Mutational analysis of a nanobody designed against a DUF3168 protein

The target was a DUF3168 domain-containing protein from unclassified Caudoviricetes.

Target sequence: MTDVIIVIQNAMAADSGILGLMGGEDRIYPIQAPDAPDYPYVVLTRISGMEETDFEGDTGTEEARVQIDCYALGYADMVELKDAVRDFMVQRPPPGPPCVIDMARCINDRDLANPGTERAGPRIRRRLLEFSVWTRRR

Starting nanobody, numbered sequentially along the chain: QVQLVETGGGLVQAGGSLRLSCATSGFDIWYAIGGWYRQAPGKERELVASIDAWGDTDYADSVKGRFTISRDNAKNTISLEMNSLKPDDTAVYYCNIRESRLDGTDNWGQGTQVTVSS

Predicted structure:
Amino acid sequence: MTDVIIVIQNAMAADSGILGLMGGEDRIYPIQAPDAPDYPYVVLTRISGMEETDFEGDTGTEEARVQIDCYALGYADMVELKDAVRDFMVQRPPPGPPCVIDMARCINDRDLANPGTERAGPRIRRRLLEFSVWTRRR
Amino acid sequence: QVQLVETGGGLVQAGGSLRLSCATSGFDIWYAIGGWYRQAPGKERELVASIDAWGDTDYADSVKGRFTISRDNAKNTISLEMNSLKPDDTAVYYCNIRESRLDGTDNWGQGTQVTVSS
């Protein structure tokens, strides 16, 4: 099964609205952004995954916990990006294979302090989103 | 290896219609952003229309209301329906595909000529 982070990365990179907020560039990074990244950008992290079971046995459904961090230089820009990302995750199931995401629900949405570089550097705004994502084994 | 082939160009009188088709091979377009560009003699290549994986579209002002971009992922095609054609629409039309799994690079066809006579 293709990893859920890869599925989300590919689908998000094909959404022209999200890319438009990133200057038309794919700034969607699993785990860690490159050094000196252009703003805004997002980082995708898989926190956990667990296969779901019910009374009839294995349902073939897995819940994964996905963290998405939205980074921007201004607070308003960060809020715009995180709102677009949240809406994408909840409202836009992947359009085709190998995508098996049935649904996602936002379970956390909070500001995080981002340790800056020097005190004279730009203030980087970080917003953490966490989702429960239900995937289906093929 | 990825290939893009444009078809449907030709000569048409002003006010007429054409439908361009871009067939892709070596690659499924499910997570691609597709576009049509055009280049007239002596001019720079310009965006005509784009369509993302979810069907959201964007059009150059000069073609809004006359051209419609669409996609058929099962047939691996991106199409441009061109109505109410004007002589100013005369150009070579190029299909473009952007997909992150292909190192994020754009992929282009060889182009198809559209000529609109007055």

Every structure and outcome below was a computed prediction rather than a laboratory measurement.

1. When Y31->G and D52->Y were put into the starting design, the first baseline, predicted affinity fell sharply. In CDR1, Y31 had rested against target N10, A11 and the P94–G96 loop segment, hydrogen bonding to the G96 backbone. In CDR2, D52 had hydrogen bonded to the side chain and backbone of target S16. Glycine removed the ring at one site and tyrosine may have crowded the other, but the mutant could not be placed reliably on the target and the two effects could not be separated.

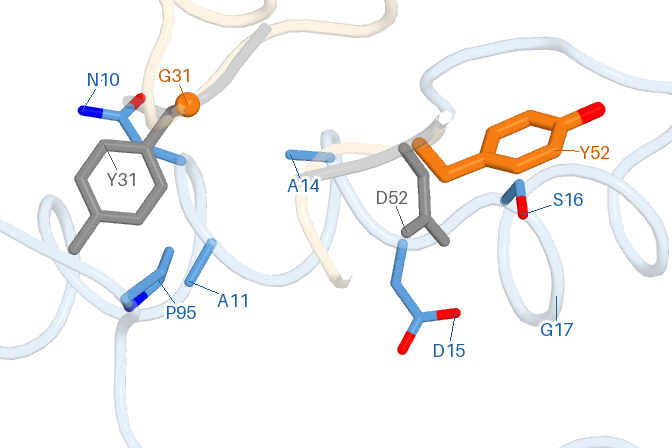
Y31->G and D52->Y overlaid on the baseline pose, with old side chains gray, new ones orange and target residues, including N10, A11, S16 and P95, blue. Only one of the repeated predictions is pictured each time, with dashes for its possible hydrogen bonds; the text counts only contacts that most of the models share.

2. The modelled interface after Y31->F and I33->V was plausibly far less stable. Phenylalanine lacked the hydroxyl for bonding to target G96, while valine shortened a CDR1 side chain that had touched target A14. Although both mutations were conservative, no dependable binding arrangement emerged.

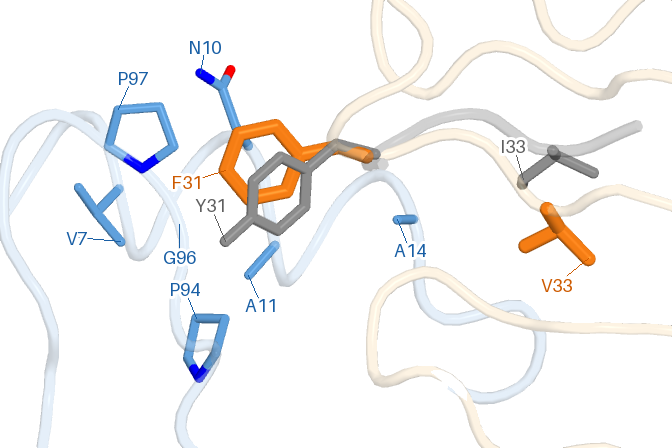
Y31->F and I33->V beside target N10, A11, A14 and G96.

3. W30->M with D56->W was predicted to impair binding severely. W30 in CDR1 had lain along target P95, G96 and P97, and D56 in CDR2 had formed a salt bridge with target R92. Aromatic faces pack well against proline, so losing either the ring or the charge pair could have contributed, though the mutant's own contacts were uncertain.

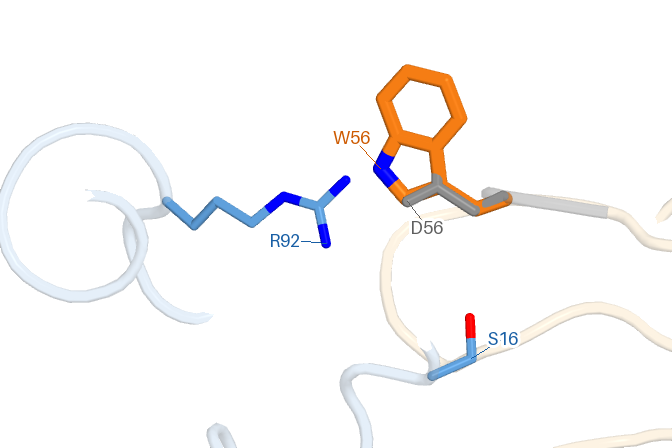
D56->W superimposed on the baseline pose near target S16 and R92.

4. Applied to the baseline, Y31->W and S100->T strongly disfavored predicted binding and left the complex ill defined. Tryptophan may have been too large for the tyrosine's place between the target's helix and proline-rich loop. In CDR3, threonine kept a hydroxyl like the one that had bonded to target N10, but its added methyl group could also have interfered.

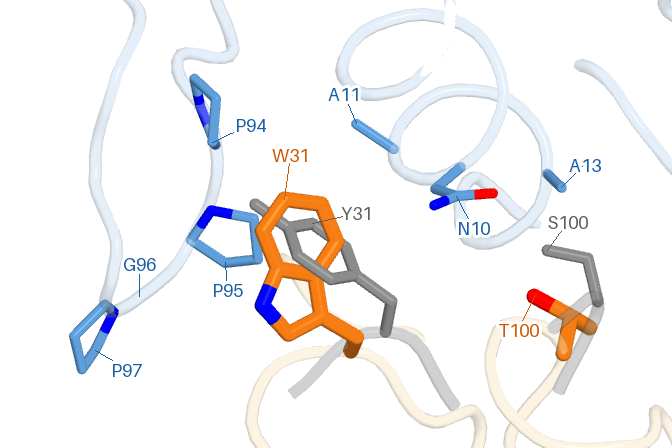
Y31->W and S100->T with target N10, A11, A13 and P94–P97.

5. When A53->P alone was introduced into CDR2, computed affinity fell. A53 had sat against target A14, and their backbones had shared a hydrogen bond. Proline has no amide hydrogen and constrains the chain, so it may have disturbed this pairing, although no reliable structure was available to show it.

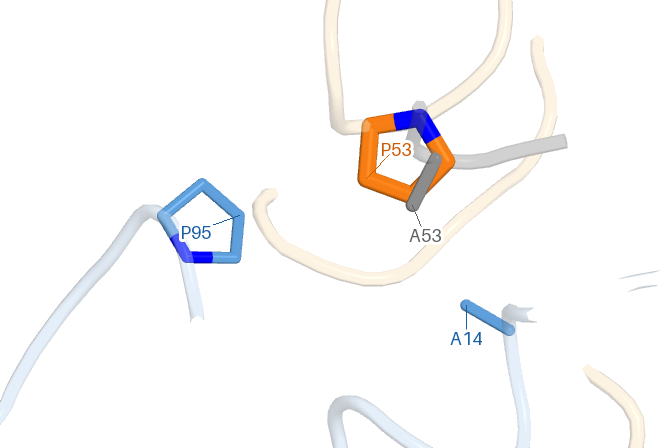
A53->P next to target A14 and P95.

6. After Y31->M alone, the interface was predicted to be less stable, and its geometry was unresolved. Methionine offered neither a flat ring to lay against target P94–G96 nor a hydroxyl for the G96 backbone. This single mutation suggested that the binder's tyrosine mattered in its own right.

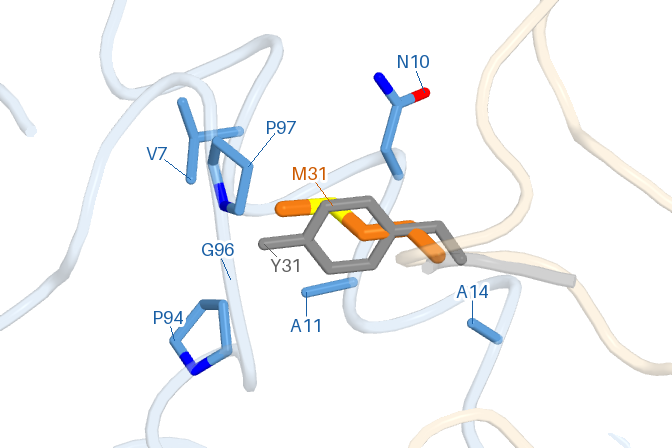
Y31->M among target N10, A11, P94, G96 and P97.

7. Y31->L with W54->D probably impaired binding greatly, according to the prediction. W54 in CDR2 had covered target A11, A14, D15, F88, R92 and P95. The new contacts could not be established, but aspartate would bring a small, charged group to a largely nonpolar patch beside the target's acidic D15. Loss of the binder's Y31 may have added to the cost.

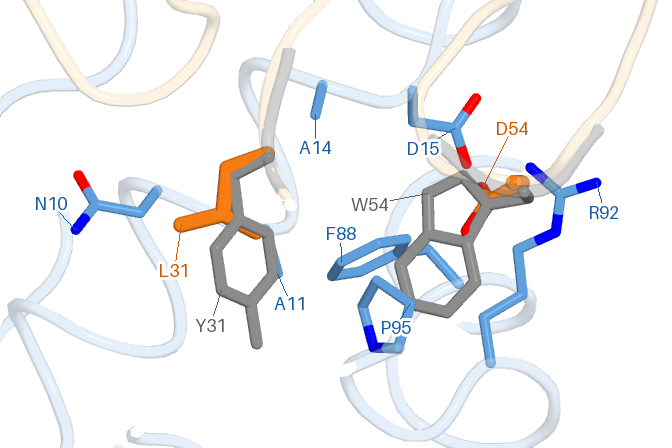
Y31->L and W54->D laid onto the baseline pose, with target A11, A14, D15, F88, R92 and P95.

8. Applied to the baseline, S100->R and R101->F in CDR3 favored predicted binding, and both were carried forward. S100 had hydrogen bonded to target N10, whereas the longer R100 lay against target Q9 and N10 and formed a salt bridge with target D26. F101 touched target N10, as R101 had. The new charge pair was a plausible source of the gain, but neither mutation was tested alone.

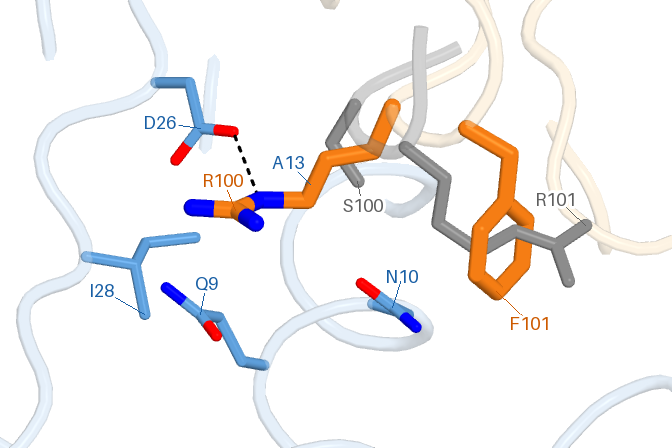
S100->R and R101->F near target Q9, N10 and D26.

9. When W54->F was added, predicted affinity rose, and this mutant became the baseline. F54 touched the same target patch of A11, A14, D15, F88, R92 and P95, but gave up the hydrogen bond that W54 had made to the target P93 backbone in the preceding baseline. Binder D52 also lost a salt bridge with target R92, and binder D56 came near the like charge of target D15. These changes did not explain the gain; the smaller ring may simply have fitted better.

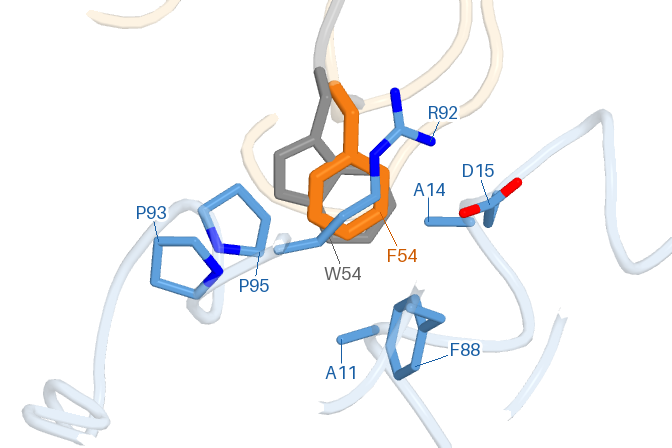
W54->F with target A11, A14, D15, F88, R92, P93 and P95.

10. The modelled interface after Y31->T and F54->I was plausibly much less stable, with no settled orientation for the binder. In the baseline, Y31 had hydrogen bonded to the backbones of target G96 and P97. Threonine was probably too short to do so, and branched isoleucine may have covered the patch around target F88 less well than a flat ring.

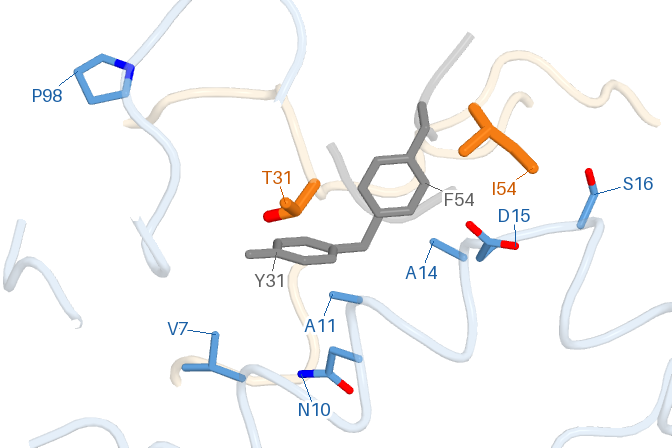
Y31->T and F54->I near target N10, A11, A14 and D15.

11. W30->G with D52->T was expected to impair binding severely. Glycine left no side chain to meet target P95–P97, and threonine replaced the carboxylate that had bonded to target S16. The mutant's placement was uncertain, but any relief of repulsion from target D15 was apparently outweighed.

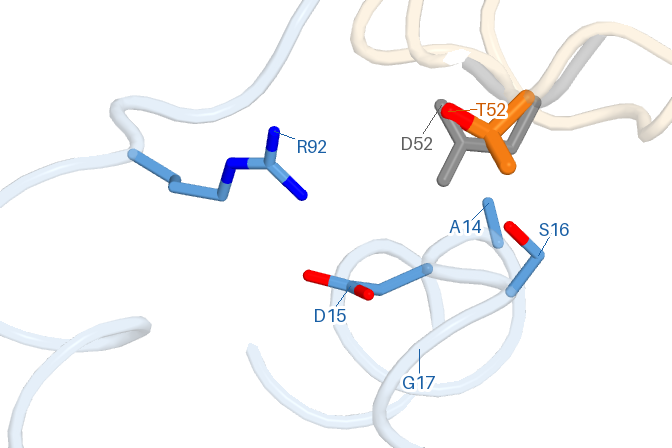
D52->T overlaid on the baseline pose beside target D15, S16 and R92.

12. Applied to the baseline, R98->K and T105->E in CDR3 favored computed binding, and both were retained. Like the arginine before it, K98 only grazed target G24, and neither threonine nor glutamate at binder position 105 made a persistent contact. The contacts therefore did not account for the improvement.

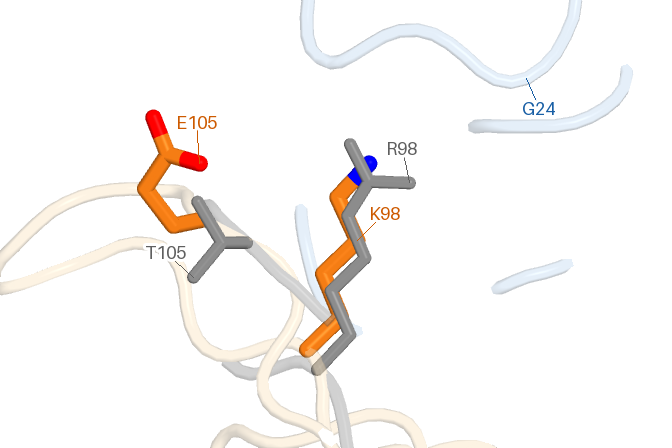
R98->K and T105->E shown with target G24.

13. When Y31->S and A53->M were put into the binder, predicted affinity dropped steeply, and no trustworthy complex was obtained. Serine lacked the ring and reach with which Y31 had engaged the target loop. Methionine may also have been too bulky where the binder's backbone approached target A14.

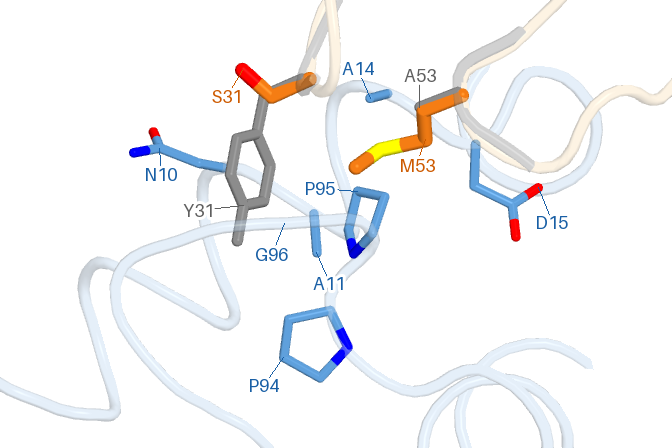
Y31->S and A53->M superimposed on the baseline pose, with target N10, A11, A14 and P94–G96.

14. After A53->F alone, the interface was predicted to be far less stable. The mutant's contacts were unresolved, but a large ring would plausibly push CDR2 away from target A14 and break the backbone hydrogen bond. Together with the proline and methionine mutants, this suggested that the site had little room for more than alanine.

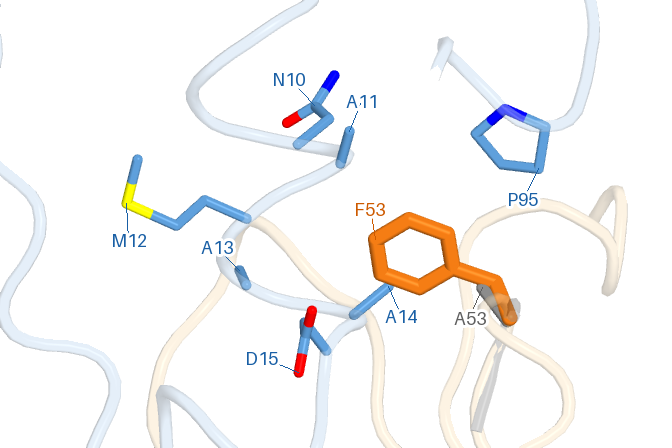
A53->F laid onto the baseline pose against target N10–D15 and P95.

15. D52->S with F101->Y was predicted to impair binding greatly, leaving the binder's position in doubt. Serine may have been too short to reproduce the bonds from D52 to target S16, while tyrosine added a hydroxyl to the ring that had touched target N10. Either could have been responsible.

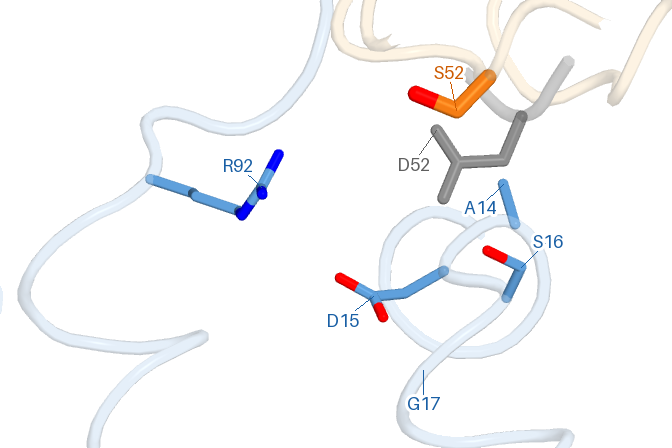
D52->S beside target D15, S16, G17 and R92.

16. Applied to the baseline, W30->F disfavored predicted binding. F30 still lay along target P95, G96 and P97. Elsewhere, binder I33 gained contact with target S16, binder R100 gained a hydrogen bond to target N10, and binder D56 was no longer close to target D15. These seemingly helpful shifts did not explain the decline, which may have reflected the smaller aromatic surface offered to the prolines.

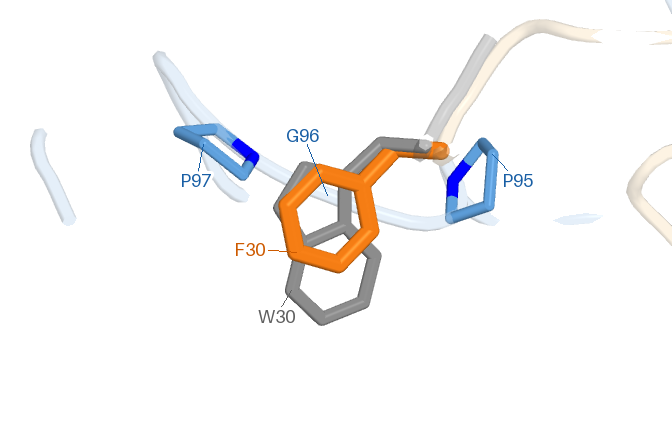
W30->F against target P95, G96 and P97.

17. When I33->A and D52->H were introduced, computed affinity fell sharply. Alanine probably reached target A14 less well than isoleucine, and histidine put a larger, mostly neutral ring in place of the carboxylate at target S16. Both explanations remained tentative because the complex could not be modelled reliably.

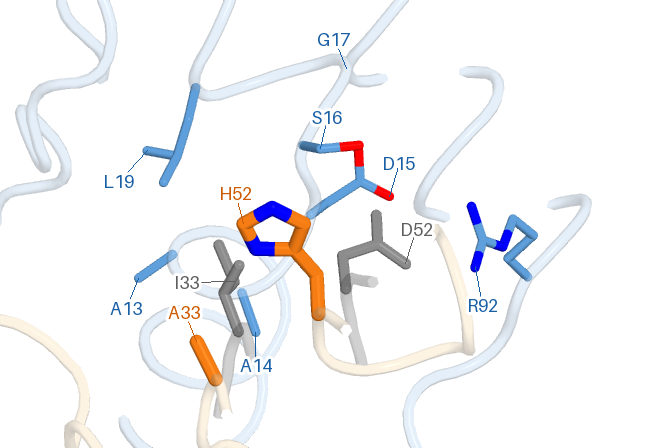
I33->A and D52->H near target A14, D15, S16 and R92.

18. The modelled interface after Y31->S and F54->V was plausibly far less stable, and no clear binding mode emerged. Both rings had contacted target A11 and P95, spanning helix and loop, and the shorter replacements probably could not fill that space.

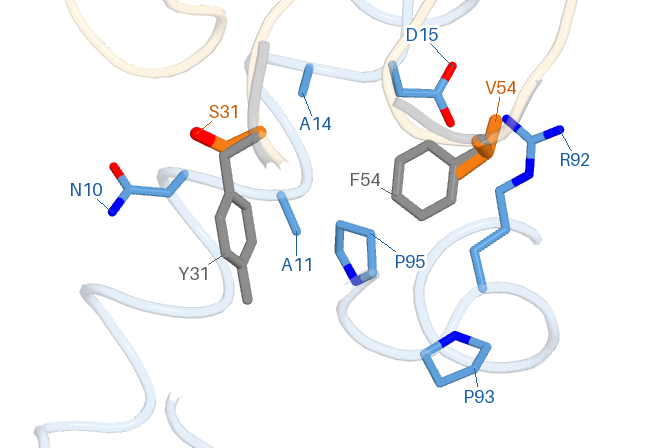
Y31->S and F54->V overlaid on the baseline pose, with target N10, A11, A14, R92 and P95.

The best design overall was mutant 12, which carried W54->F, R98->K, S100->R, R101->F and T105->E. It was predicted to bind far better than the starting design, and its interface was modelled with confidence.

Final sequence: QVQLVETGGGLVQAGGSLRLSCATSGFDIWYAIGGWYRQAPGKERELVASIDAFGDTDYADSVKGRFTISRDNAKNTISLEMNSLKPDDTAVYYCNIKERFLDGEDNWGQGTQVTVSS

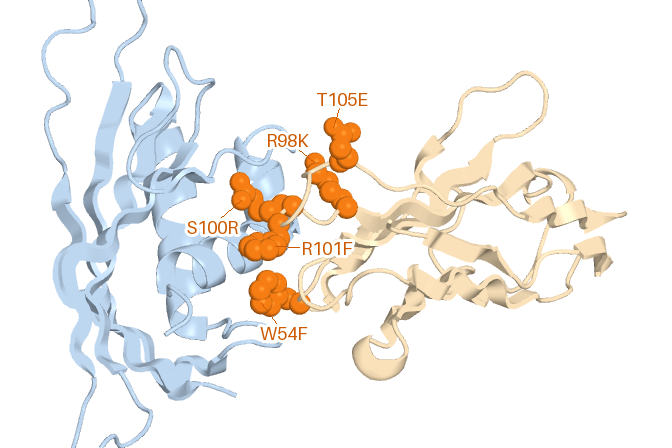
The whole final complex, with the target pale blue, the binder pale orange and side chains that differ from the start as orange spheres.

Taken together, the predictions favored a binder that set aromatic side chains against the target's N10–A14 helix and P95–P97 loop: tryptophan at position 30, tyrosine at 31 with its hydroxyl reaching the loop backbone, and phenylalanine in preference to tryptophan at 54. They also favored a small alanine at binder position 53, allowing backbone pairing with target A14. Support for the rest came only from paired mutations: isoleucine at 33 against target A14, aspartate at 52 bonding to target S16, aspartate at 56 pairing with target R92, arginine at 100 pairing with target D26, and phenylalanine at 101 against target N10. Binder K98 and E105 were favored together without an evident structural reason. The predictions argued against replacing binder Y31, shrinking W30, or placing proline or a bulky residue at 53 and, less directly, against replacing D52 or giving up the aromatic ring at 54.